Our target is a bacterial helix-turn-helix domain protein: MAKAPENFAETVKEVRQQLGLSQEELAHELGVSFSTINRWENSKTVPFKLARRQFEAFCERMKKQGKLA

Our starting binder is an antibody Fv: VH: QVQLVQSGAEVKETGESLNISCKVSGNFSTRGNISWVRQMPGNGLEWMGRIALSLGGTNYRPSFQGHVTISADKSTSTAYLQWRSLKASDTAMYYCARSEYGDDNPPYRRNGLDIWGQGTMVTVSS VL: EIVMTQSPLTLPVTPGAPASISCRSSQSLVASNGKSKLDWYLQKPGQSPQLLIYLASNRASGVPDRFSGSGSGTDFTLKISRVEAEDVGVYYCMQTYGYFDFGQGTRLEIK

Predicted starting complex, target first:
């Protein structure tokens, strides 16, 4: 999501916590490194457009399955 | 210590609207969902849906989608269950319940409904 | 919808005896991280439900160690090693894999 850094970082953390995943487990689900998830949650950086789309698509699938609110 | 305090019992007629509340006491940067659970007279528990307190996202059991609305007001730390038009079959006890997903509980993440409100009895006469 | 089936539906138990309650799901509750998304709840007479077990086998805070949960996938068991009078009520399993679904409940009674 192209938003203020705090919104994205909190969104990633919220999604991971709702799903009951560690940062490493979420990284596995998204096909990215642990350090990428850690940077997203802690550095307030906004990912490149492709990575953002991957995250958003993942969130949409999880919502559709009832796993994410 | 977190508590969930629900609004009082309601006696209504079919077709009327209703909004019942679930106030979360304690610190309200809580990370969690509030679920609503129905228990019809003499029956078991039925999960209706939930709202994520931080971001406001909702999920509904499909059978309740469009019949009820779940919402929250972060400024008052209150979750709501709302009907636009009650049916006689809406007569039930309604519970709110919290699930917490804390970032400080390795090696696992919790999804259990660990704190429950006292319940709100709703009676709908036809 | 995941159908959750409990057995028995009524369980009379002599005080001090063990009790065992079964819960079966219509599909696997194993999440991608290997955890089984299954909770157990107790509703004592006239009270709100309370969480006993989450993620199949973890006791919630304040729950006595005579309660234990086991199982994975589709078959789950709640055991009470020594039933006490205060354990009377209705026990529910609930899947948390996606949308939530409760089992129909098991009424534990002292005989």
């Amino acid at each position: 999501m192209a938003k203020a850094p705090e919104n994205f970082a909190e969104t990633v953390k919220e999604v991971r916590q709702q799903l009951g995943l560690s940062q490493e487990e979420l990284a596995h689900e998204l096909g990215v490194s642990f350090s990428t998830i850690n940077r997203w949650e802690n550095s307030k950086t906004v990912p490149f457009k492709l990575a953002r789309r991957q995250f958003e698509a993942f969130c949409e699938r999880m919502k559709k399955q009832g796993k994410l609110a | 210590q977190v508590q969930l305090v629900q609004s009082g019992a309601e006696v209504k007629e079919t077709g009327e609207s209703l909004n019942i509340s679930c106030k979360v006491s304690g610190n309200f940067s809580t990370r969690g969902n509030i679920s609503w659970v129905r228990q019809m007279p003499g029956n078991g528990l039925e999960w209706m849906g939930r709202i994520a307190l931080s971001l406001g996202g909702t999920n509904y059991r499909p059978s309740f989608q469009g019949h009820v609305t779940i919402s929250a007001d972060k400024s008052t730390s209150t979750a709501y269950l709302q009907w636009r038009s009650l049916k006689a079959s809406d007569t039930a006890m309604y519970y709110c319940a919290r699930s917490e997903y804390g970032d400080d509980n390795p090696p696992y993440r919790r999804n259990g409904l660990d704190i429950w409100g006292q319940g709100t009895m709703v009676t709908v006469s036809s | 919808e995941i159908v959750m089936t409990q057995s028995p539906l009524t369980l009379p138990v002599t005080p001090g005896a063990p009790a065992s309650i079964s819960c079966r799901s219509s599909q696997s509750l194993v999440a991608s991280n290997g955890k089984s998304k299954l909770d157990w709840y107790l509703q004592k007479p006239g009270q709100s439900p309370q969480l006993l077990i989450y993620l199949a086998s973890n006791r919630a805070s304040g729950v006595p160690d005579r309660f234990s949960g086991s199982g994975s996938g589709t078959d789950f068991t709640l055991k009470i090693s020594r039933v006490e009078a205060e354990d009377v009520g209705v026990y529910y399993c609930m899947q948390t894999y996606g949308y939530f679904d409760f089992g129909q409940g098991t009424r534990l009674e002292i005989k």

H: and L: mark the antibody's heavy and light chains, each numbered sequentially, and target residues have no prefix. Every structure and outcome here is a model's prediction, unverified by experiment.

Let's look at the site. H:S54, H:L55 and H:Y101 meet a target helix bearing T11, E14, Q17 and Q18. H:R50, H:N59, L:Y97 and L:Y99 surround the target's tail, from Q65 to A69. H:R109 rests against G20, while L:N33 and L:S32 hydrogen-bond to the G20 backbone and E29, respectively. Each candidate is built on the best design so far.

## Candidate 1

We begin with H:G57→F + H:D103→H + L:N33→K, which is computed to be unfavorable. The old L:N33 bonds to G20 and lies against L21 and E25, while H:G57 and H:D103 only graze the target. Lysine may fit poorly in the asparagine's place, but the model cannot position this candidate reliably.

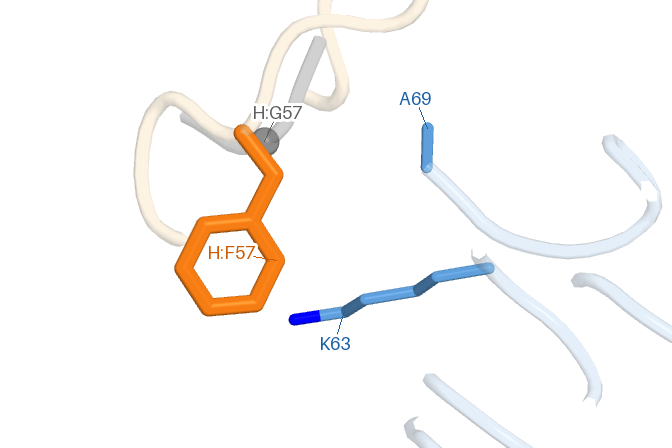
H:G57→F is overlaid on the earlier pose near K63 and A69, with the old residue gray, the new orange and the target blue. Here and below, any dashes link polar atoms that lie close in one sampled model; the text follows the consensus of the predictions, so the two can differ.

## Candidate 2

With H:R50→Y + H:G102→E + H:R109→K, predicted affinity falls. We replace one arginine that bonds to the G66 backbone, another that rests on G20, and a glycine beside Q17. No dependable pose emerges, so the cause stays open.

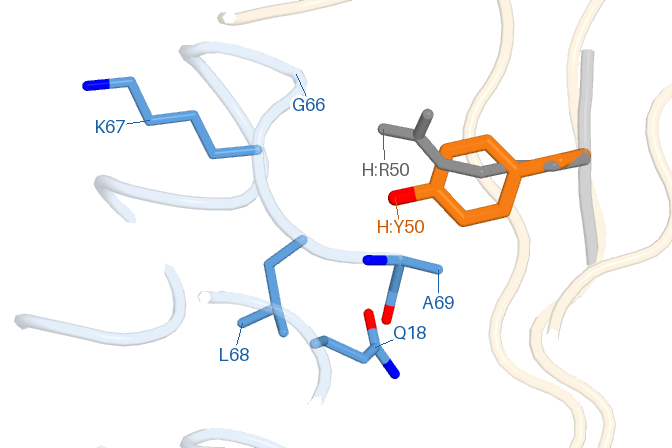
H:R50→Y is shown with Q18 and G66 through A69.

## Candidate 3

H:R31→L + H:R50→Y + H:A52→V is far inferior by the score. H:A52 sits close to E14, Q18 and A69, so a branched valine might crowd the space between helix and tail. Without a trustworthy pose, that is only a guess.

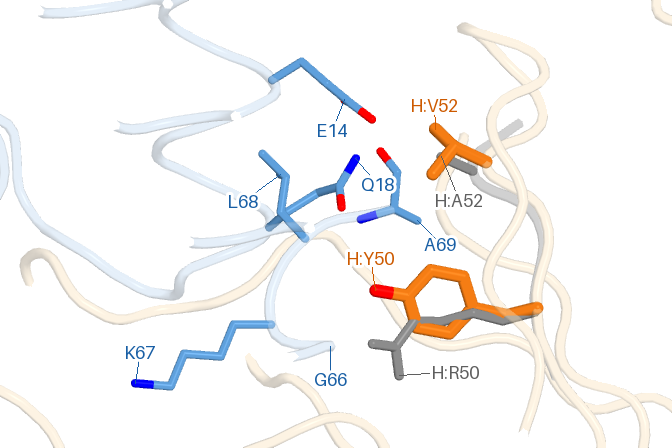
H:R50→Y + H:A52→V is overlaid on the earlier pose beside E14, Q18 and G66 through A69.

## Candidate 4

Next, H:N59→I + H:N111→Q + L:S32→H is predicted to be strongly deleterious. The new arrangement is uncertain, but isoleucine's side chain cannot reproduce the hydrogen bonds from H:N59 to the L68 and A69 backbone. The serine that bonds to E29 is gone too.

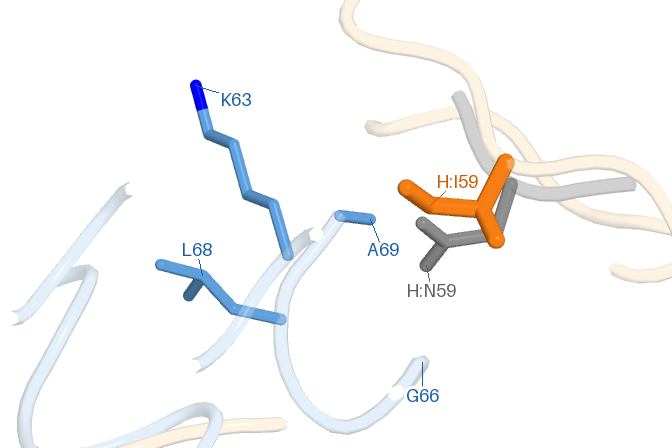
H:N59→I is overlaid on the earlier pose near K63, G66, L68 and A69.

## Candidate 5

H:R50→Q + H:G102→S + L:Y97→R is computed to be unfavorable. L:Y97 lies against K67, where arginine would plausibly bring like charges together, and glutamine may fall short of G66. Again the model finds no convincing placement, and we keep the starting design.

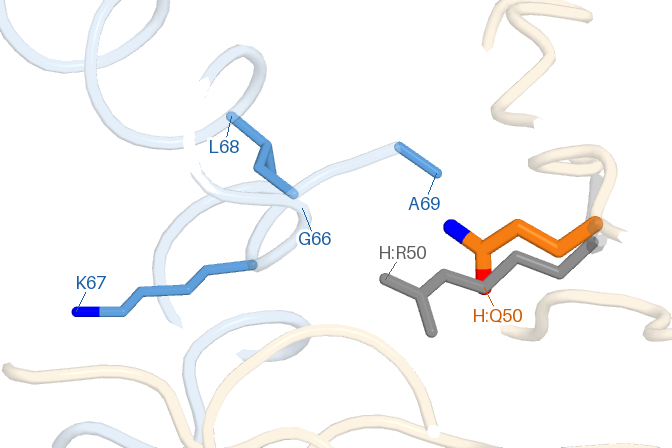
H:R50→Q is overlaid on the earlier pose beside G66 through A69.

## Candidate 6

With H:D104→N + L:Y97→E + L:Y99→F, the modelled interface improves. L:E97 still lies against K67, and its negative charge now adds a salt bridge. L:F99 keeps the ring's contacts with Q65 and G66 and extends to K64. H:N104 merely brushes Q17, and L:S32 loses its bond to E29. Charge pairing is an attractive explanation, though nothing isolates it. We carry all three mutations forward.

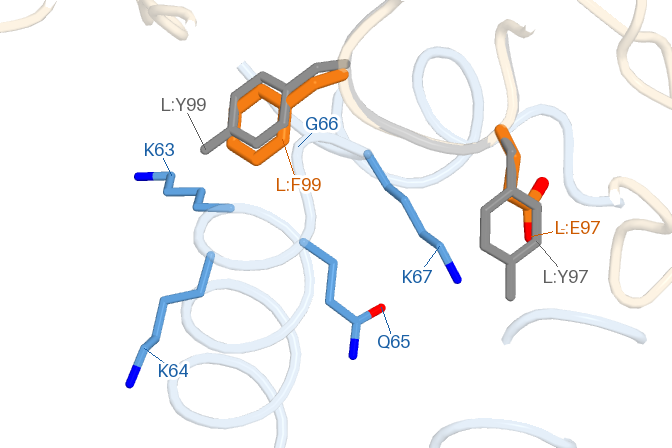
L:Y99→F + L:Y97→E is shown with K63 through K67.

## Candidate 7

H:S54→K + H:Y101→K + L:F99→M is inferior by the score. H:Y101 bonds to E14 and spreads across E14, Q17 and Q18, whereas lysine hardly reaches Q17. That loss probably outweighs the gains, which include a salt bridge from H:K54 to E10 and a backbone bond from L:M99 to G66.

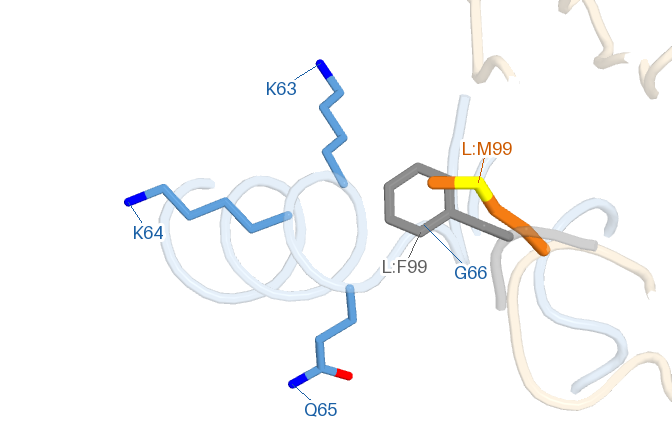
L:F99→M is shown with K63 through G66.

## Candidate 8

For H:T30→L + H:G102→L + H:N104→L, predicted affinity falls. Only H:L104 finds a steady partner, K13, while L:F99 slips off K64. Perhaps the loop needs glycine's flexibility at H:102, or the other leucines add greasy surface with nothing to bury it.

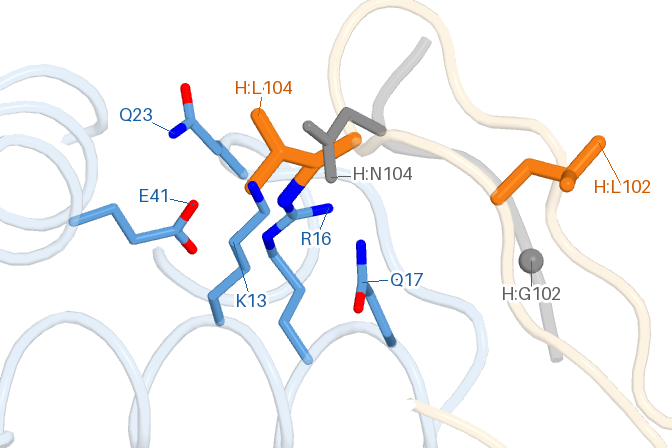
H:N104→L + H:G102→L is shown with K13, R16 and Q17.

## Candidate 9

H:T58→I + H:Y101→R + H:Y108→R is predicted to be deleterious. H:R101 bonds to Q17 but gives up the tyrosine's E14 bond and broad packing, and H:R108 makes no lasting contact. As with lysine, a flexible cation seems a poor substitute for a flat ring on this helix.

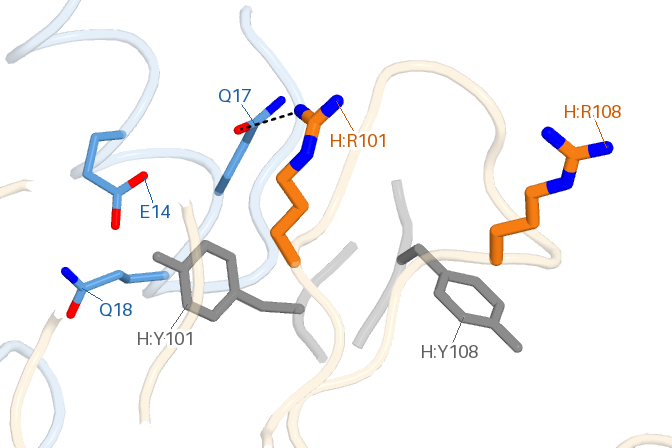
H:Y101→R + H:Y108→R is shown with E14, Q17 and Q18.

## Candidate 10

With H:G102→I + L:G98→I + L:F99→W, the modelled interface deteriorates sharply. Each mutation adds bulk close to the target, beside Q17 or along K64 to K67. Crowding is a reasonable suspicion, although we have no reliable pose to check.

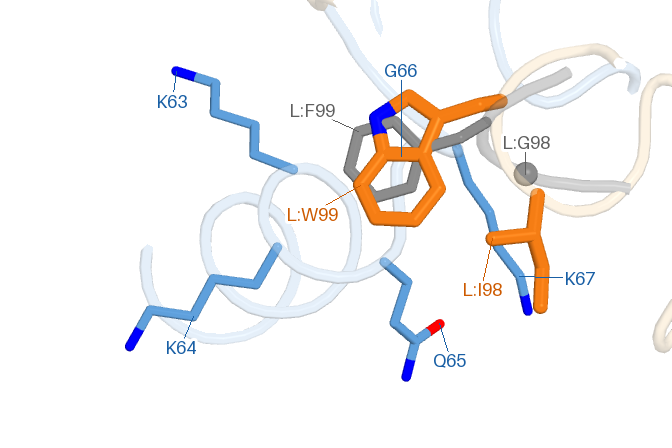
L:F99→W + L:G98→I is shown with K63 through K67.

## Candidate 11

H:R50→Q + H:N104→S + L:S32→G is computed to be unfavorable. H:Q50 stays against A69 but lacks the arginine's bond to G66, and H:N59 trades its L68 backbone bond for one to G66. L:G32 loses touch with the target. These modest changes point to no single cause.

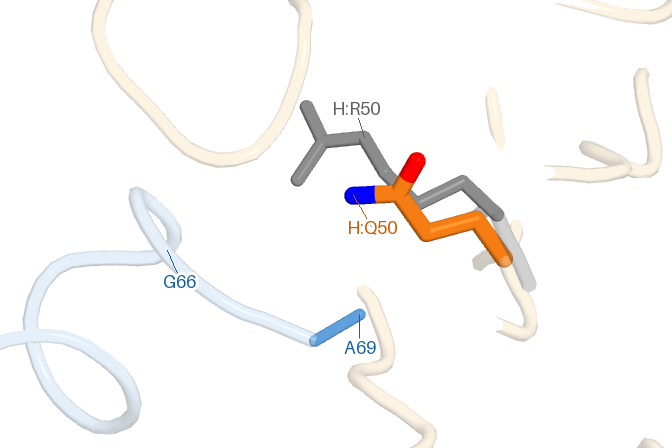
H:R50→Q is shown with G66 and A69.

## Candidate 12

H:N104→D + H:Y108→G + L:G98→S is predicted to be neutral. Serine's hydroxyl adds a bond to the Q65 backbone, and L:N33 gains one to G20. However, L:E97 stops packing against K67, and H:108 loses its light contact with G20 and L21. The effects may cancel, and candidate 6 remains our base.

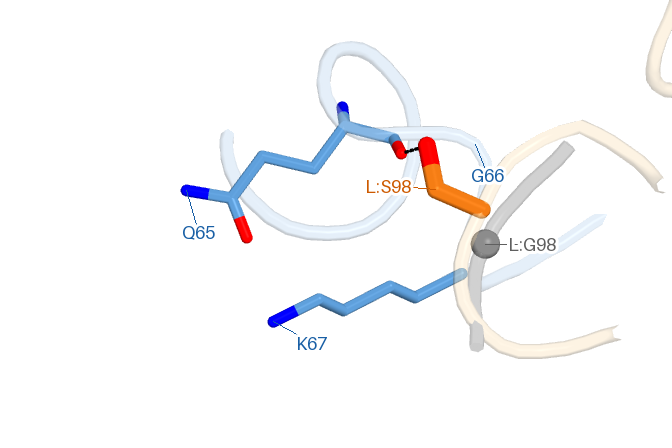
L:G98→S is shown with Q65, G66 and K67.

## Candidate 13

H:R31→K + H:R109→Y + H:R110→K leaves predicted affinity about level. H:K31 forms a salt bridge with E14 and a hydrogen bond with Q17, and H:Y109 settles on G20. Meanwhile H:K110 has no steady partner and L:F99 leaves K64. Appealing new contacts need not add up to a gain, and we keep none of these mutations.

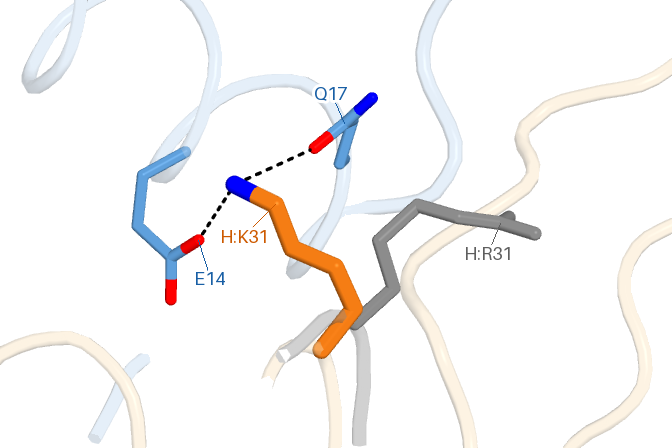
H:R31→K is shown with E14 and Q17.

## Candidate 14

H:N33→S + H:R110→H + L:G98→S is superior by the score. L:S98 again bonds to the Q65 backbone. Neither new heavy-chain residue holds the target steadily, yet H:R31 gains salt bridges with E10 and E14, and L:S32 regains E29. In exchange, H:R50, H:S54 and H:N59 lose bonds to G66, E14 and L68, respectively. Since L:S98 also appears in a neutral candidate, any benefit from it seems to depend on its company. This becomes the best design so far.

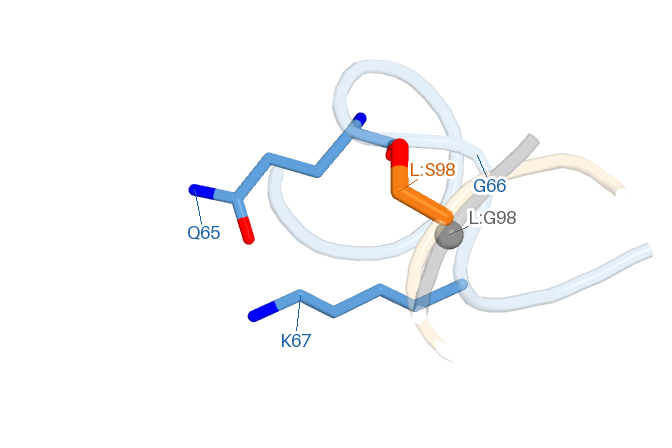
L:G98→S is shown beside Q65 through K67.

## Candidate 15

With H:R50→V + H:D103→G + L:S36→N, predicted affinity rises. Valine only skims A69, where arginine packed, and the other new residues make no steady contact. But the antibody shifts: H:N59 bonds to the K63 and L68 backbone, and H:G102 pairs backbone to backbone with Q17. The H:R31 bridge to E10, the L:S32 bond to E29 and H:N59's packing on A69 disappear.

Earlier replacements of H:R50 used the larger tyrosine or glutamine, among different mutations. A small residue here, perhaps with a more flexible loop at H:103, may let the antibody resettle. We adopt all three mutations.

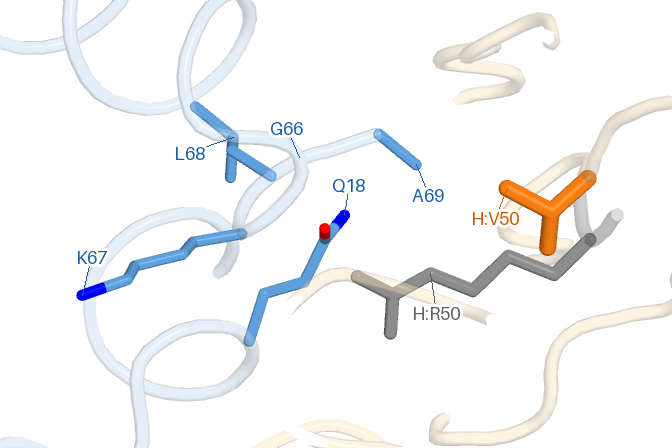
H:R50→V is shown with Q18 and G66 through A69.

## Candidate 16

H:P106→H + H:P107→Y + L:S98→Y is computed to be highly unfavorable. L:Y98 exchanges the Q65 bond for contact with K67, and H:H106 reaches F34. The pose moves, H:Y101 loses E14, H:G102 loses its Q17 bond, and H:R31 approaches the like-charged K13. The prolines hardly contact the target, so their job may be to shape the loop.

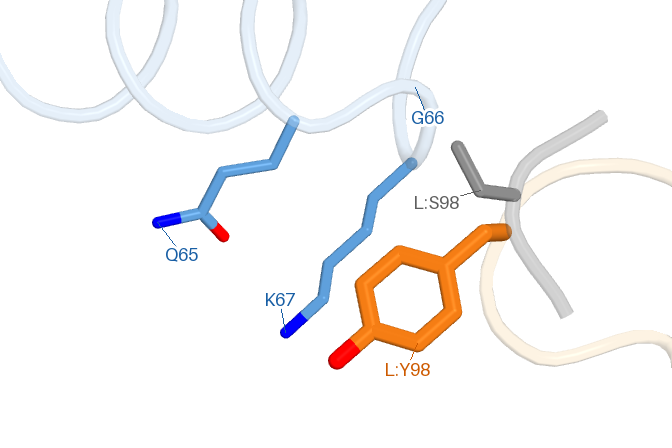
L:S98→Y is shown with Q65, G66 and K67.

## Candidate 17

With H:S33→I + H:V50→R + H:Y108→I, the modelled interface deteriorates. Arginine recovers G66 and A69, and H:I33 leans on Q18. Yet the antibody moves, and the backbone bonds at K63, Q17 and G20, made by H:N59, H:G102 and H:Y108, are lost. That fits the idea that bulk near the tail and Q18 disturbs the seating, without singling out one mutation.

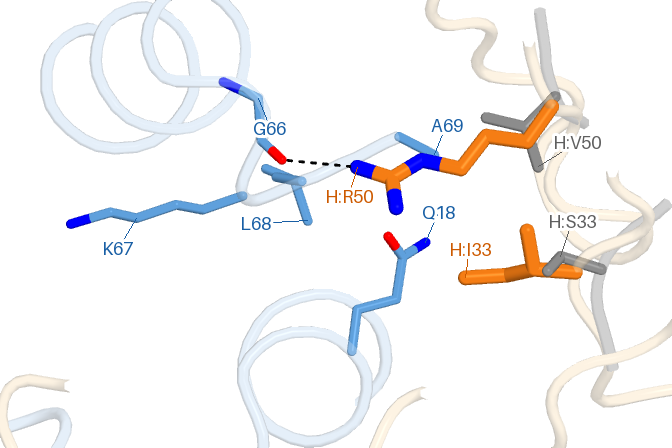
H:V50→R + H:S33→I is shown with Q18 and G66 through A69.

## What the predictions favor

Candidate 15 is the overall best, combining its own mutations with those of candidates 6 and 14. It is far superior to the start by the score, although confidence in its modelled interface is only moderate.

Here is its sequence: VH: QVQLVQSGAEVKETGESLNISCKVSGNFSTRGSISWVRQMPGNGLEWMGVIALSLGGTNYRPSFQGHVTISADKSTSTAYLQWRSLKASDTAMYYCARSEYGGNNPPYRHNGLDIWGQGTMVTVSS VL: EIVMTQSPLTLPVTPGAPASISCRSSQSLVASNGKNKLDWYLQKPGQSPQLLIYLASNRASGVPDRFSGSGSGTDFTLKISRVEAEDVGVYYCMQTESFFDFGQGTRLEIK

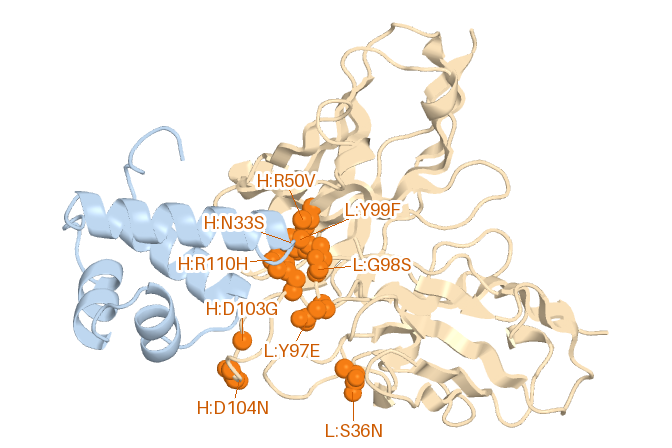
The final complex shows the target in pale blue and the binder in pale orange, with side chains that differ from the start as orange spheres.

So what does this target want? Along the helix, the predictions favor tyrosine at H:101, whose ring covers E14, Q17 and Q18 while it bonds to E14. Around it, hydrophobic H:L55 lies on T11 and E14, and H:H110 now bonds to Q18. H:G102 and H:Y108 hold Q17 and G20 through their backbones, and H:R109 rests against L19 and K67, despite the lysine's like charge.

At the tail, they favor short polar side chains that bond to the target's backbone: asparagine at H:59 and serine at L:98. Phenylalanine at L:99 covers G66 through A69, and a small residue at H:50 appears to suit the final pose. Glutamate at L:97 belongs to a favorable set, though its K67 bridge is not among the final design's main contacts.

The predictions lean against lysine or arginine at H:101, bulk at H:102 or L:98, and replacing the prolines at H:106 and H:107. Because the mutations always come in groups, each of these preferences remains an inference.